Designing a nanobody against a CpXC domain-containing protein

The target is a bacterial CpXC domain-containing protein, or possibly one domain of it.

Target sequence: MINLAVILSNQTKKEVSVSIHENRTVNCPKCQHEQNITIWSSINAALNPDGRNKLFEGAINHFKCDKCQYESLIPVPLLYHDPDRKIAVHYFPPESMKKTEFLNQFDIYGKFIVANEVDFDVPEHLMDVHIVFNMNELVNYIIFREMLLEFHQQKQSKTDPGLN

Starting nanobody, numbered sequentially along the chain: QVQLQESGGGVVGPGGSLRLACAFSGRTSNLVYMAWFRQTPGEERDFVAAISWSDGSTSYGDFVEGRFTITRDNAKNTVNLQMNFLKPEDTADYYCAALLRYRPFLIFVYWGQGTQVTVSS

Modelled complex:
């Protein structure tokens, strides 16, 4: 179940991708304690401004047992999207590579197949999404892209040819 | 091109009823949800109701308290919001939204232009 109340309540009039999350009941693998958790499948950093911070703190898709304090990553796919910076990166658990339905999503060059014609606009940066198989790689890619953006913005403002 | 057209807004007294409609123009193969939100000036949009295009399941914002019902008409690609027992605090611009899937985790939202509901005492 997509939680539409949280996802859309912060949105302006834009055609943008949304954050996707659901509540799921799980049992602690160590003590069998039953608890509800929130599983995120995608984060839009503009719609959920705190989503980047929660991701960097290790709070996204992290299990911590309320009873015995056992902790683990929940191994589910996660798309991170920052529409303002045009950053998109998708984490997949490495186990996904063993599944035919996963491999069928990609062409021989490792790019998502976009064979379906749609009658709505898809931003170019969402057509060529960077893929990682480790959550640390996800975070490092976001940092790298943010640093690149800042570097090129500062470089362009300092080297504007019209300032001679 | 994807477009949403709301209708049915207006002015009613407290305890009155209104029925909003939203027509979707576009390919329904990508349509996952249609939803209603509302907004008062200076505030963020509040979730009112949604209906899944695949199985027809519905959800409502807490403030609805059973007073509103979302339904769909697949033949006309239209959703309706029946609003009963309206209160002055229900006064707002009401927006229709369509959620369209590009890939399993890439869902886009399209908004209508809005329709005003005013509940005057």
């Amino acid at each position: 179940m997509i939680n539409l109340a949280v996802i859309l309540s912060n949105q302006t009039k834009k055609e943008v991708s949304v954050s996707i999350h659901e509540n799921r009941t799980v049992n602690c693998p160590k003590c069998q304690h039953e608890q509800n958790i929130t599983i995120w499948s995608s984060i839009n950093a503009a719609l959920n401004p705190d989503g980047r911070n929660k991701l960097f703190e290790g709070a996204i898709n992290h299990f911590k047992c309320d009873k015995c304090q056992y902790e683990s990553l929940i191994p589910v796919p996660l798309l991170y999207h920052d529409p303002d910076r045009k950053i998109a990166v998708h984490y997949f658990p490495p186990e996904s590579m063993k599944k035919t339905e996963f491999l069928n999503q990609f062409d021989i060059y490792g790019k998502f197949i976009v064979a379906n014609e749609v009658d709505f606009d898809v931003p170019e940066h969402l057509m060529d999404v960077h893929i990682v198989f480790n959550m640390n790689e996800l975070v490092n890619y976001i940092i790298f892209r943010e640093m690149l953006l800042e570097f090129h913005q500062q470089k362009q403002s300092k080297t504007d040819p019209g300032l001679n | 091109q994807v477009q949403l057209q709301e209708s049915g807004g207006g002015v009613v007294g407290p305890g009155g009823s209104l029925r909003l409609a939203c027509a979707f123009s576009g390919r329904t193969s990508n349509l996952v949800y249609m939803a209603w939100f509302r907004q008062t000036p200076g505030e963020e949009r509040d979730f009112v109701a949604a209906i899944s295009w695949s199985d027809g399941s519905t959800s409502y914002g807490d403030f609805v308290e059973g007073r509103f019902t979302i339904t769909r008409d697949n033949a006309k690609n239209t959703v309706n919001l029946q609003m009963n027992f309206l209160k002055p605090e229900d006064t707002a611009d009401y927006y229709c939204a369509a959620l369209l899937r590009y890939r399993p985790f890439l869902i886009f939202v399209y908004w209508g232009q809005g329709t005003q509901v005013t509940v005057s005492s």

All structures and binding outcomes here come from a prediction model, not from measurement.

Round 1. Q: What do L100V, Y102F and F108L do to CDR3? All three original residues touch target Phe120; Tyr102 also meets Val118 and Val122, and Phe108 spreads from Val16 to Leu126. A: The set is predicted to be advantageous and is kept. All three still touch Phe120, Phe102 reaches target Met127, and binder Arg27 gains a salt bridge to Glu117. Trimmer side chains may fit this hydrophobic patch better, though none can be credited alone.

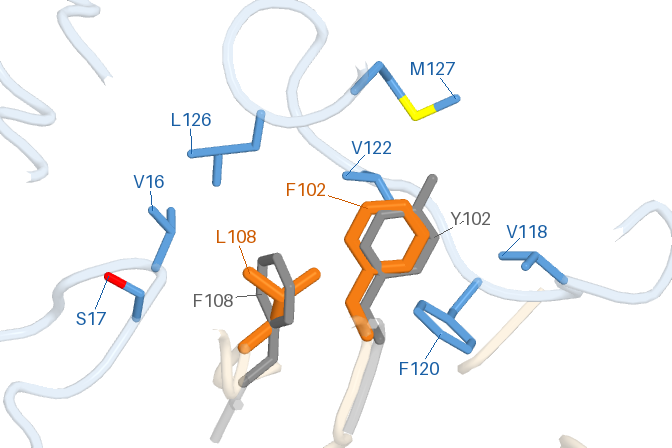
F108L and Y102F near target Phe120, Val122 and Met127, with old side chains gray, new ones orange and target residues blue. Throughout, dashed lines are the polar contacts of just the one model drawn; the text goes by what most predictions agree on, which may be fewer bonds.

Round 2. Q: How do R27K, S59R and L108F fare? In CDR1, Arg27 holds target Glu117 and Asp119; Ser59 in CDR2 grazes Ala5, and Leu108 lies against Phe120 and Val122. A: They score far below the best design so far. The model cannot place the binder reliably, so contacts offer no explanation.

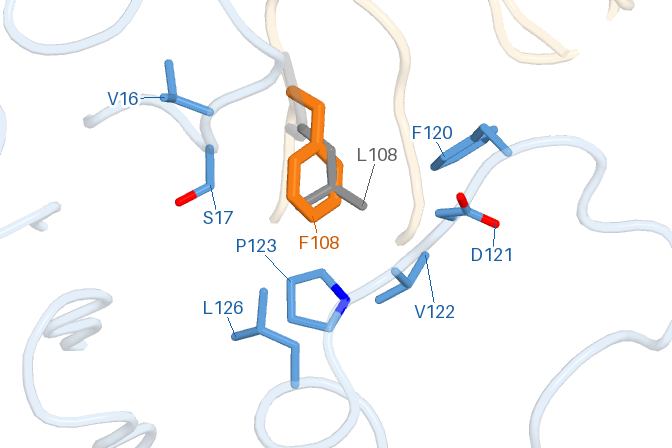
L108F beside target Val16, Phe120 and Val122.

Round 3. Q: What about R101E, F102I and L108I? Arg101 only brushes the target, while Phe102 and Leu108 share its Phe120 and Val122. A: Predicted affinity is lower. Glu101 makes no lasting contact, and both isoleucines keep Val122 but lose Phe120. Branching close to the backbone may make it harder to cover that ring.

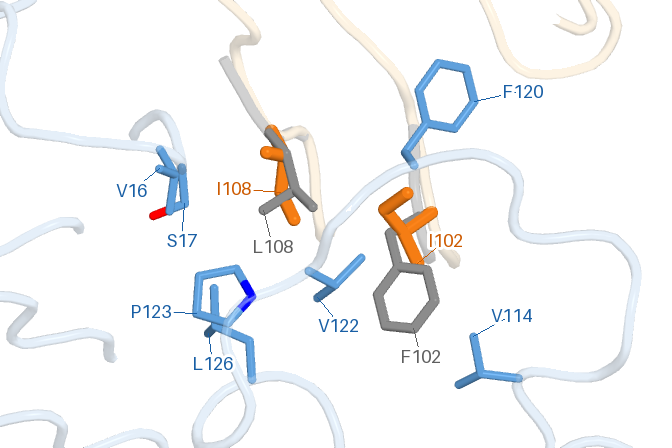
L108I and F102I near target Val16, Phe120 and Val122.

Round 4. Q: What follows from L99R, R103I and Y110G in CDR3? Leu99 touches target Leu8, Arg103 hydrogen-bonds to the backbone of Leu126 and Met127, and Tyr110 contacts Phe120 and Asp121. A: The variant ranks much lower, with no dependable binding pose. Removing two hydrogen-bonding side chains while putting a charge beside a leucine could be responsible.

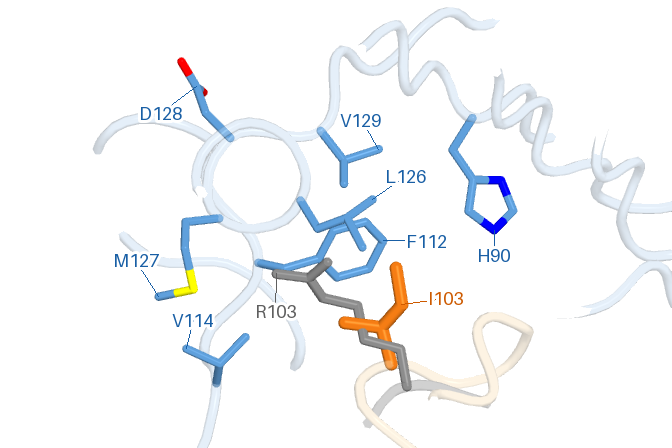
R103I near target Phe112, Leu126 and Met127.

Round 5. Q: How does the design respond to Y33F, F102Y and L106D? Tyr33 in CDR1 rests on target Leu4, Phe102 on Phe120, Val122 and Met127, and Leu106 on Leu79 and Leu126. A: The combination is predicted to be severely damaging. Phe33 keeps Leu4, but Tyr102 loses Met127, and Asp106 trades both leucines for a hydrogen bond to His90. Binder Ile107 also loses its backbone bond to Val18. A charge in this oily spot is a likely cost.

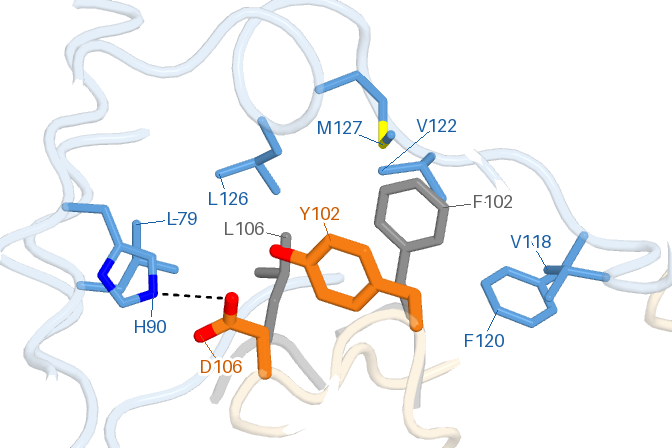
F102Y and L106D with target Leu79, His90, Phe120 and Leu126.

Round 6. Q: Where do Y33V, R101E and P104E lead? Tyr33 contacts target Leu4, while Arg101 skims Ile2 and Phe120, and Pro104 skims Ile2 and Gln105. A: This is a better predicted binder and becomes the best design so far. Val33 keeps Leu4, the glutamates hardly engage the target, and binder Arg45 and Phe105 pick up Thr12 and Ile20. A smaller residue may seat better against Leu4's helix, but the contacts do not single out a cause.

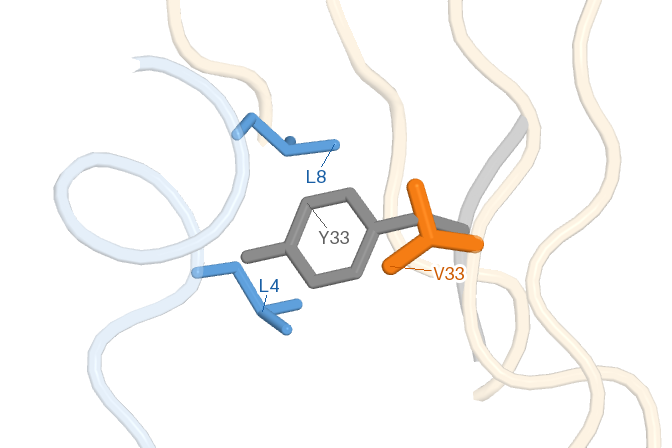
Y33V beside target Leu4 and Leu8.

Round 7. Q: What happens with A35P, F105N and L108S? Ala35 in CDR1 lightly touches target Leu8, Phe105 sits on Ile20, Ser41 and Pro77, and Leu108 covers Phe120 and Val122. A: Predicted affinity is far lower. The binder shifts, and Pro35 and Ser108 make only glancing contact. Asn105 hydrogen-bonds to Ser41 and His90, which probably cannot repay the lost hydrophobic packing.

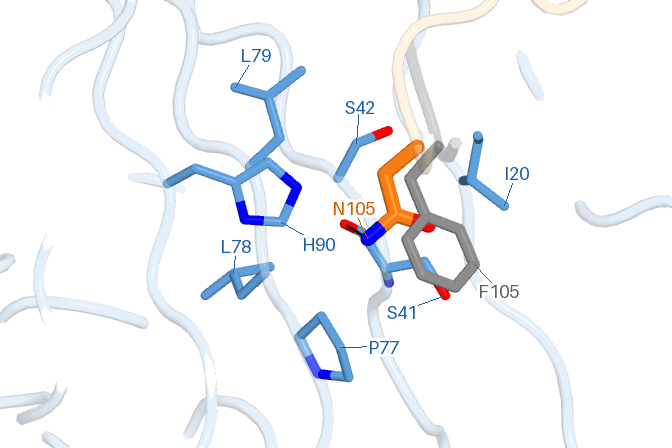
F105N among target Ile20, Ser41, Pro77 and His90.

Round 8. Q: How do V33F, R103F and F105H compare? Val33 touches target Leu4, Arg103 meets Phe112 and the backbone of Leu126 and Met127, and Phe105 contacts Ile20, Ser41 and Pro77. A: They score below the best design so far. Phe33 retains Leu4, while Phe103 reaches Val129 but cannot make arginine's hydrogen bonds. His105 bonds to Ser42 and His90 yet loses Ile20. Each of these two sites may have received the chemistry that suits the other.

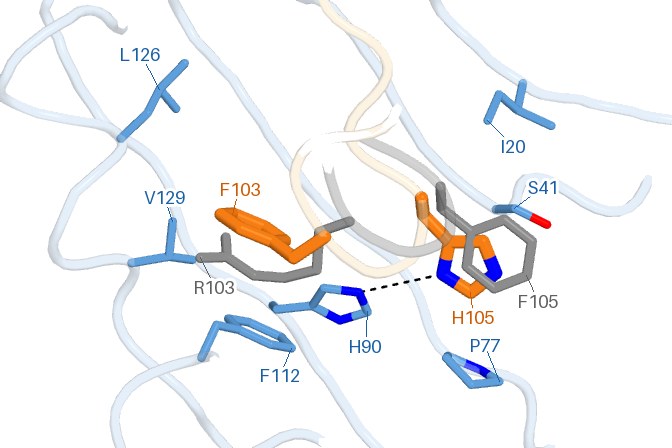
F105H and R103F near target Ile20, His90, Phe112 and Val129.

Round 9. Q: What is the effect of L99S, V100F and E104L? Leu99 leans on target Leu8, Val100 touches Phe120, and Glu104 grazes His90. A: The result is a much poorer predicted binder. Phe100 keeps Phe120 and Leu104 gains Gln105, but Ser99 and framework Phe47 both lose their packing against Leu8. Uncovering that leucine is one plausible penalty.

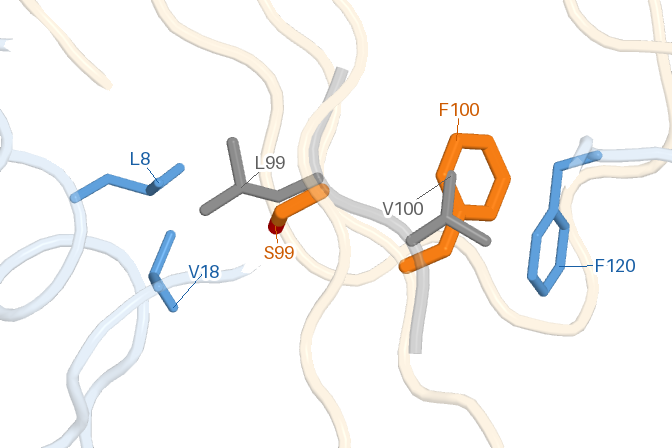
L99S and V100F with target Leu8, Val18 and Phe120.

Round 10. Q: What comes of R27Y, E104N and F105I? Arg27 pairs with target Glu117, Glu104 is at the fringe by His90, and Phe105 lies over Ile20, Ser41 and Pro77. A: This design ranks far lower, and its position on the target is uncertain. Losing the salt bridge or the ring at 105 might matter, but there are no reliable contacts to check.

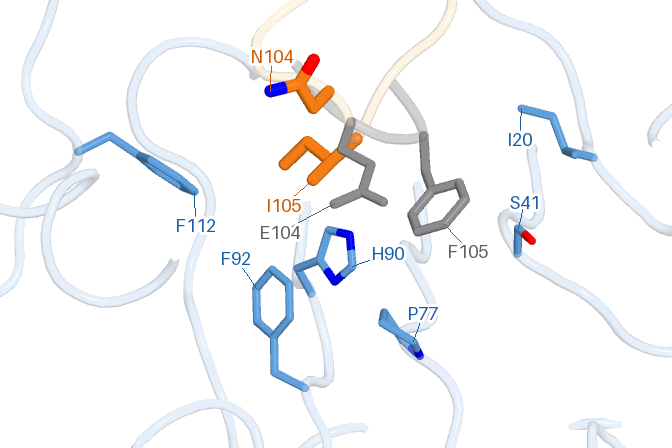
F105I and E104N near target Ile20, Pro77 and His90.

Round 11. Q: How does R27Y do alongside V100L and L108F? Arg27 grips target Glu117 and Asp119, while Val100 and Leu108 flank Phe120. A: The trio is predicted to be highly damaging. Leu100 keeps Phe120 and Phe108 spreads widely, but the pose moves, Tyr27 loses Glu117, and binder Gln1 lets go of Asp119. The acidic loop probably prefers arginine, though the two reversions may also contribute.

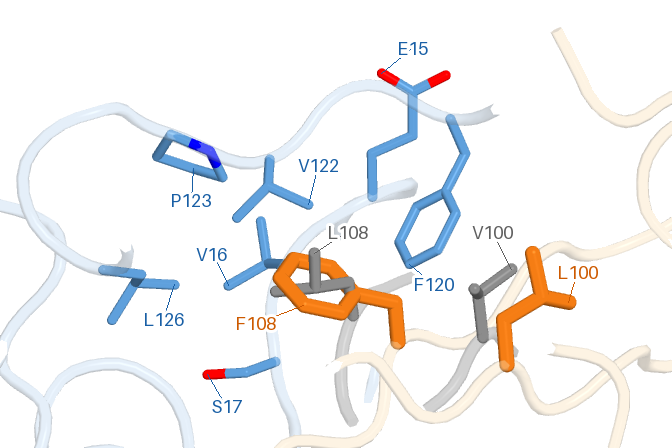
L108F and V100L near target Val16, Phe120 and Leu126.

Round 12. Q: What do N30R, L108Y and Y110R bring? Asn30 in CDR1, Leu108 and Tyr110 all touch target Phe120, and Tyr110 also bonds to the backbone of Asp121. A: Predicted affinity is much lower, and no trustworthy pose emerges. Two new charges around a hydrophobic ring may be unwelcome.

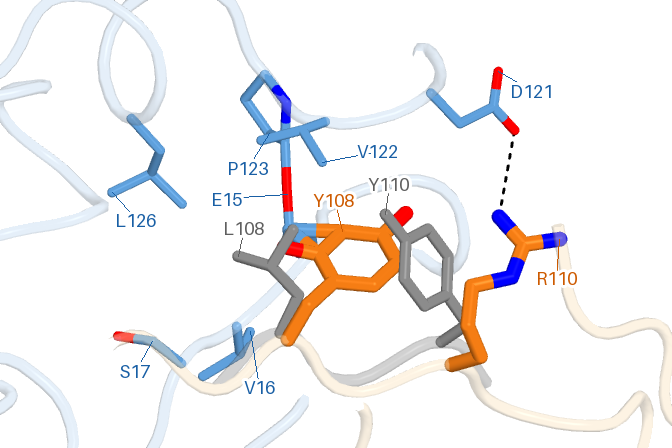
L108Y and Y110R near target Glu15, Asp121 and Val122.

Round 13. Q: Where do V33Y, V100F and I107V land? Val33 meets target Leu4, Val100 meets Phe120, and Ile107 lies along Val18 and Ile20. A: They score well below the best design so far. Phe100 and Val107 keep the same partners, but Tyr33 moves to Ile2, and binder Gln1 loses Asp119 and Asp121. The added bulk may unseat the binder, although these contacts say little about why the drop is so large.

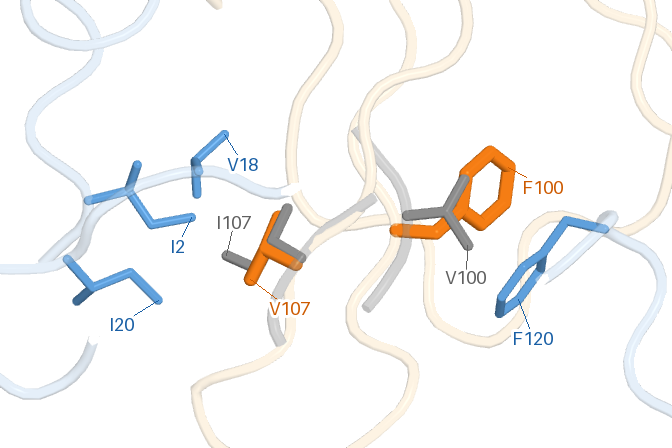
I107V and V100F with target Val18, Ile20 and Phe120.

Round 14. Q: What changes with V100A, F105Y and V109F? Val100 touches target Phe120, Phe105 contacts Ile20, Ser41 and Pro77, and Val109 runs along Val16 and Ser17. A: The variant is a far poorer predicted binder. Phe109 reaches Leu8, Gln11 and Val18, but Tyr105 loses Pro77. Ala100 stays on Phe120 while binder Phe102 and Leu108 leave it, suggesting that this cluster loosens.

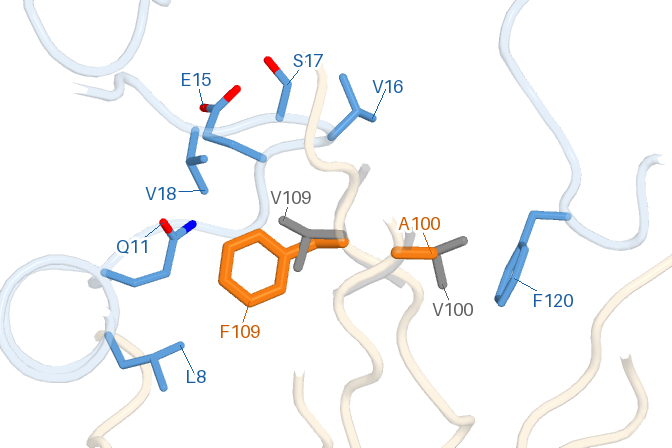
V109F and V100A near target Leu8, Val16 and Phe120.

Round 15. Q: How do V33F, F105W and I107T perform? Val33 contacts target Leu4, Phe105 rests on Ile20, Ser41 and Pro77, and Ile107 forms a backbone hydrogen bond with Val18. A: They rank much lower. Phe33 keeps Leu4, Trp105 moves to a patch including Leu79, Phe92 and Phe112, and Thr107 loses the backbone bond and most of its packing. The larger ring and the polar threonine may together pull CDR3 off the target's strand.

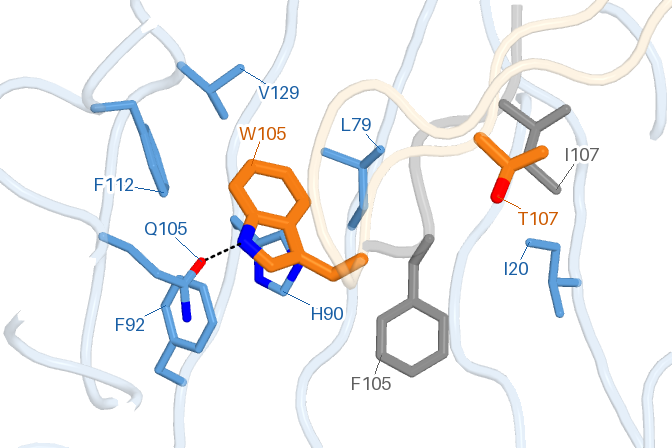
F105W and I107T near target Ile20, Leu79, Phe92 and Phe112.

The best design overall comes from round 6 and carries Y33V, L100V, R101E, Y102F, P104E and F108L. It ranks far above the start, with moderate confidence in its predicted interface.

Final sequence: QVQLQESGGGVVGPGGSLRLACAFSGRTSNLVVMAWFRQTPGEERDFVAAISWSDGSTSYGDFVEGRFTITRDNAKNTVNLQMNFLKPEDTADYYCAALVEFREFLILVYWGQGTQVTVSS

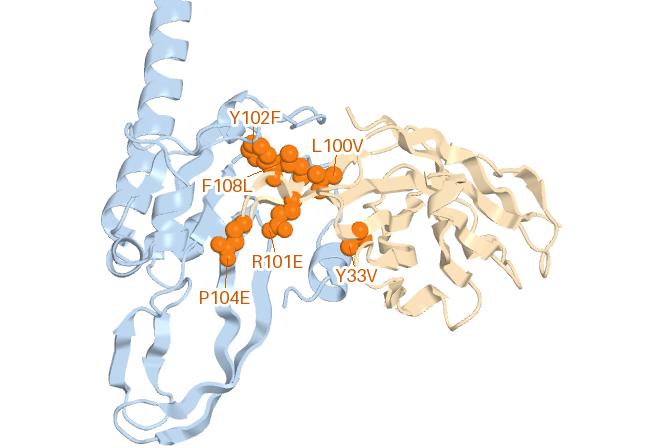
The final complex, with the target pale blue, the binder pale orange and side chains that differ from the start as orange spheres.

So what does this target want? Substitutions always came in threes, so single-position preferences are inferences. The predictions favor a compact hydrophobic cluster of binder Val100, Phe102 and Leu108 around target Phe120, supported by Tyr110. They also favor Ile107 and Val109 pairing backbones with target Val18 and Val16, Phe105 over Ile20 and Pro77, and Leu106 against Leu79 and Leu126. The target's first helix appears to suit small or aliphatic partners, with binder Val33 on Leu4 and Leu99 on Leu8.

Charge is favored where it has a partner: binder Arg27 at target Glu117, and Arg103 at the backbone of Leu126 and Met127. Glutamate is tolerated at the lightly engaged positions 101 and 104. The predictions argue against replacing either arginine, putting polar side chains at 99 or 105 through 108, or adding bulky rings at 100, 108 or 109, even when they bring new contacts.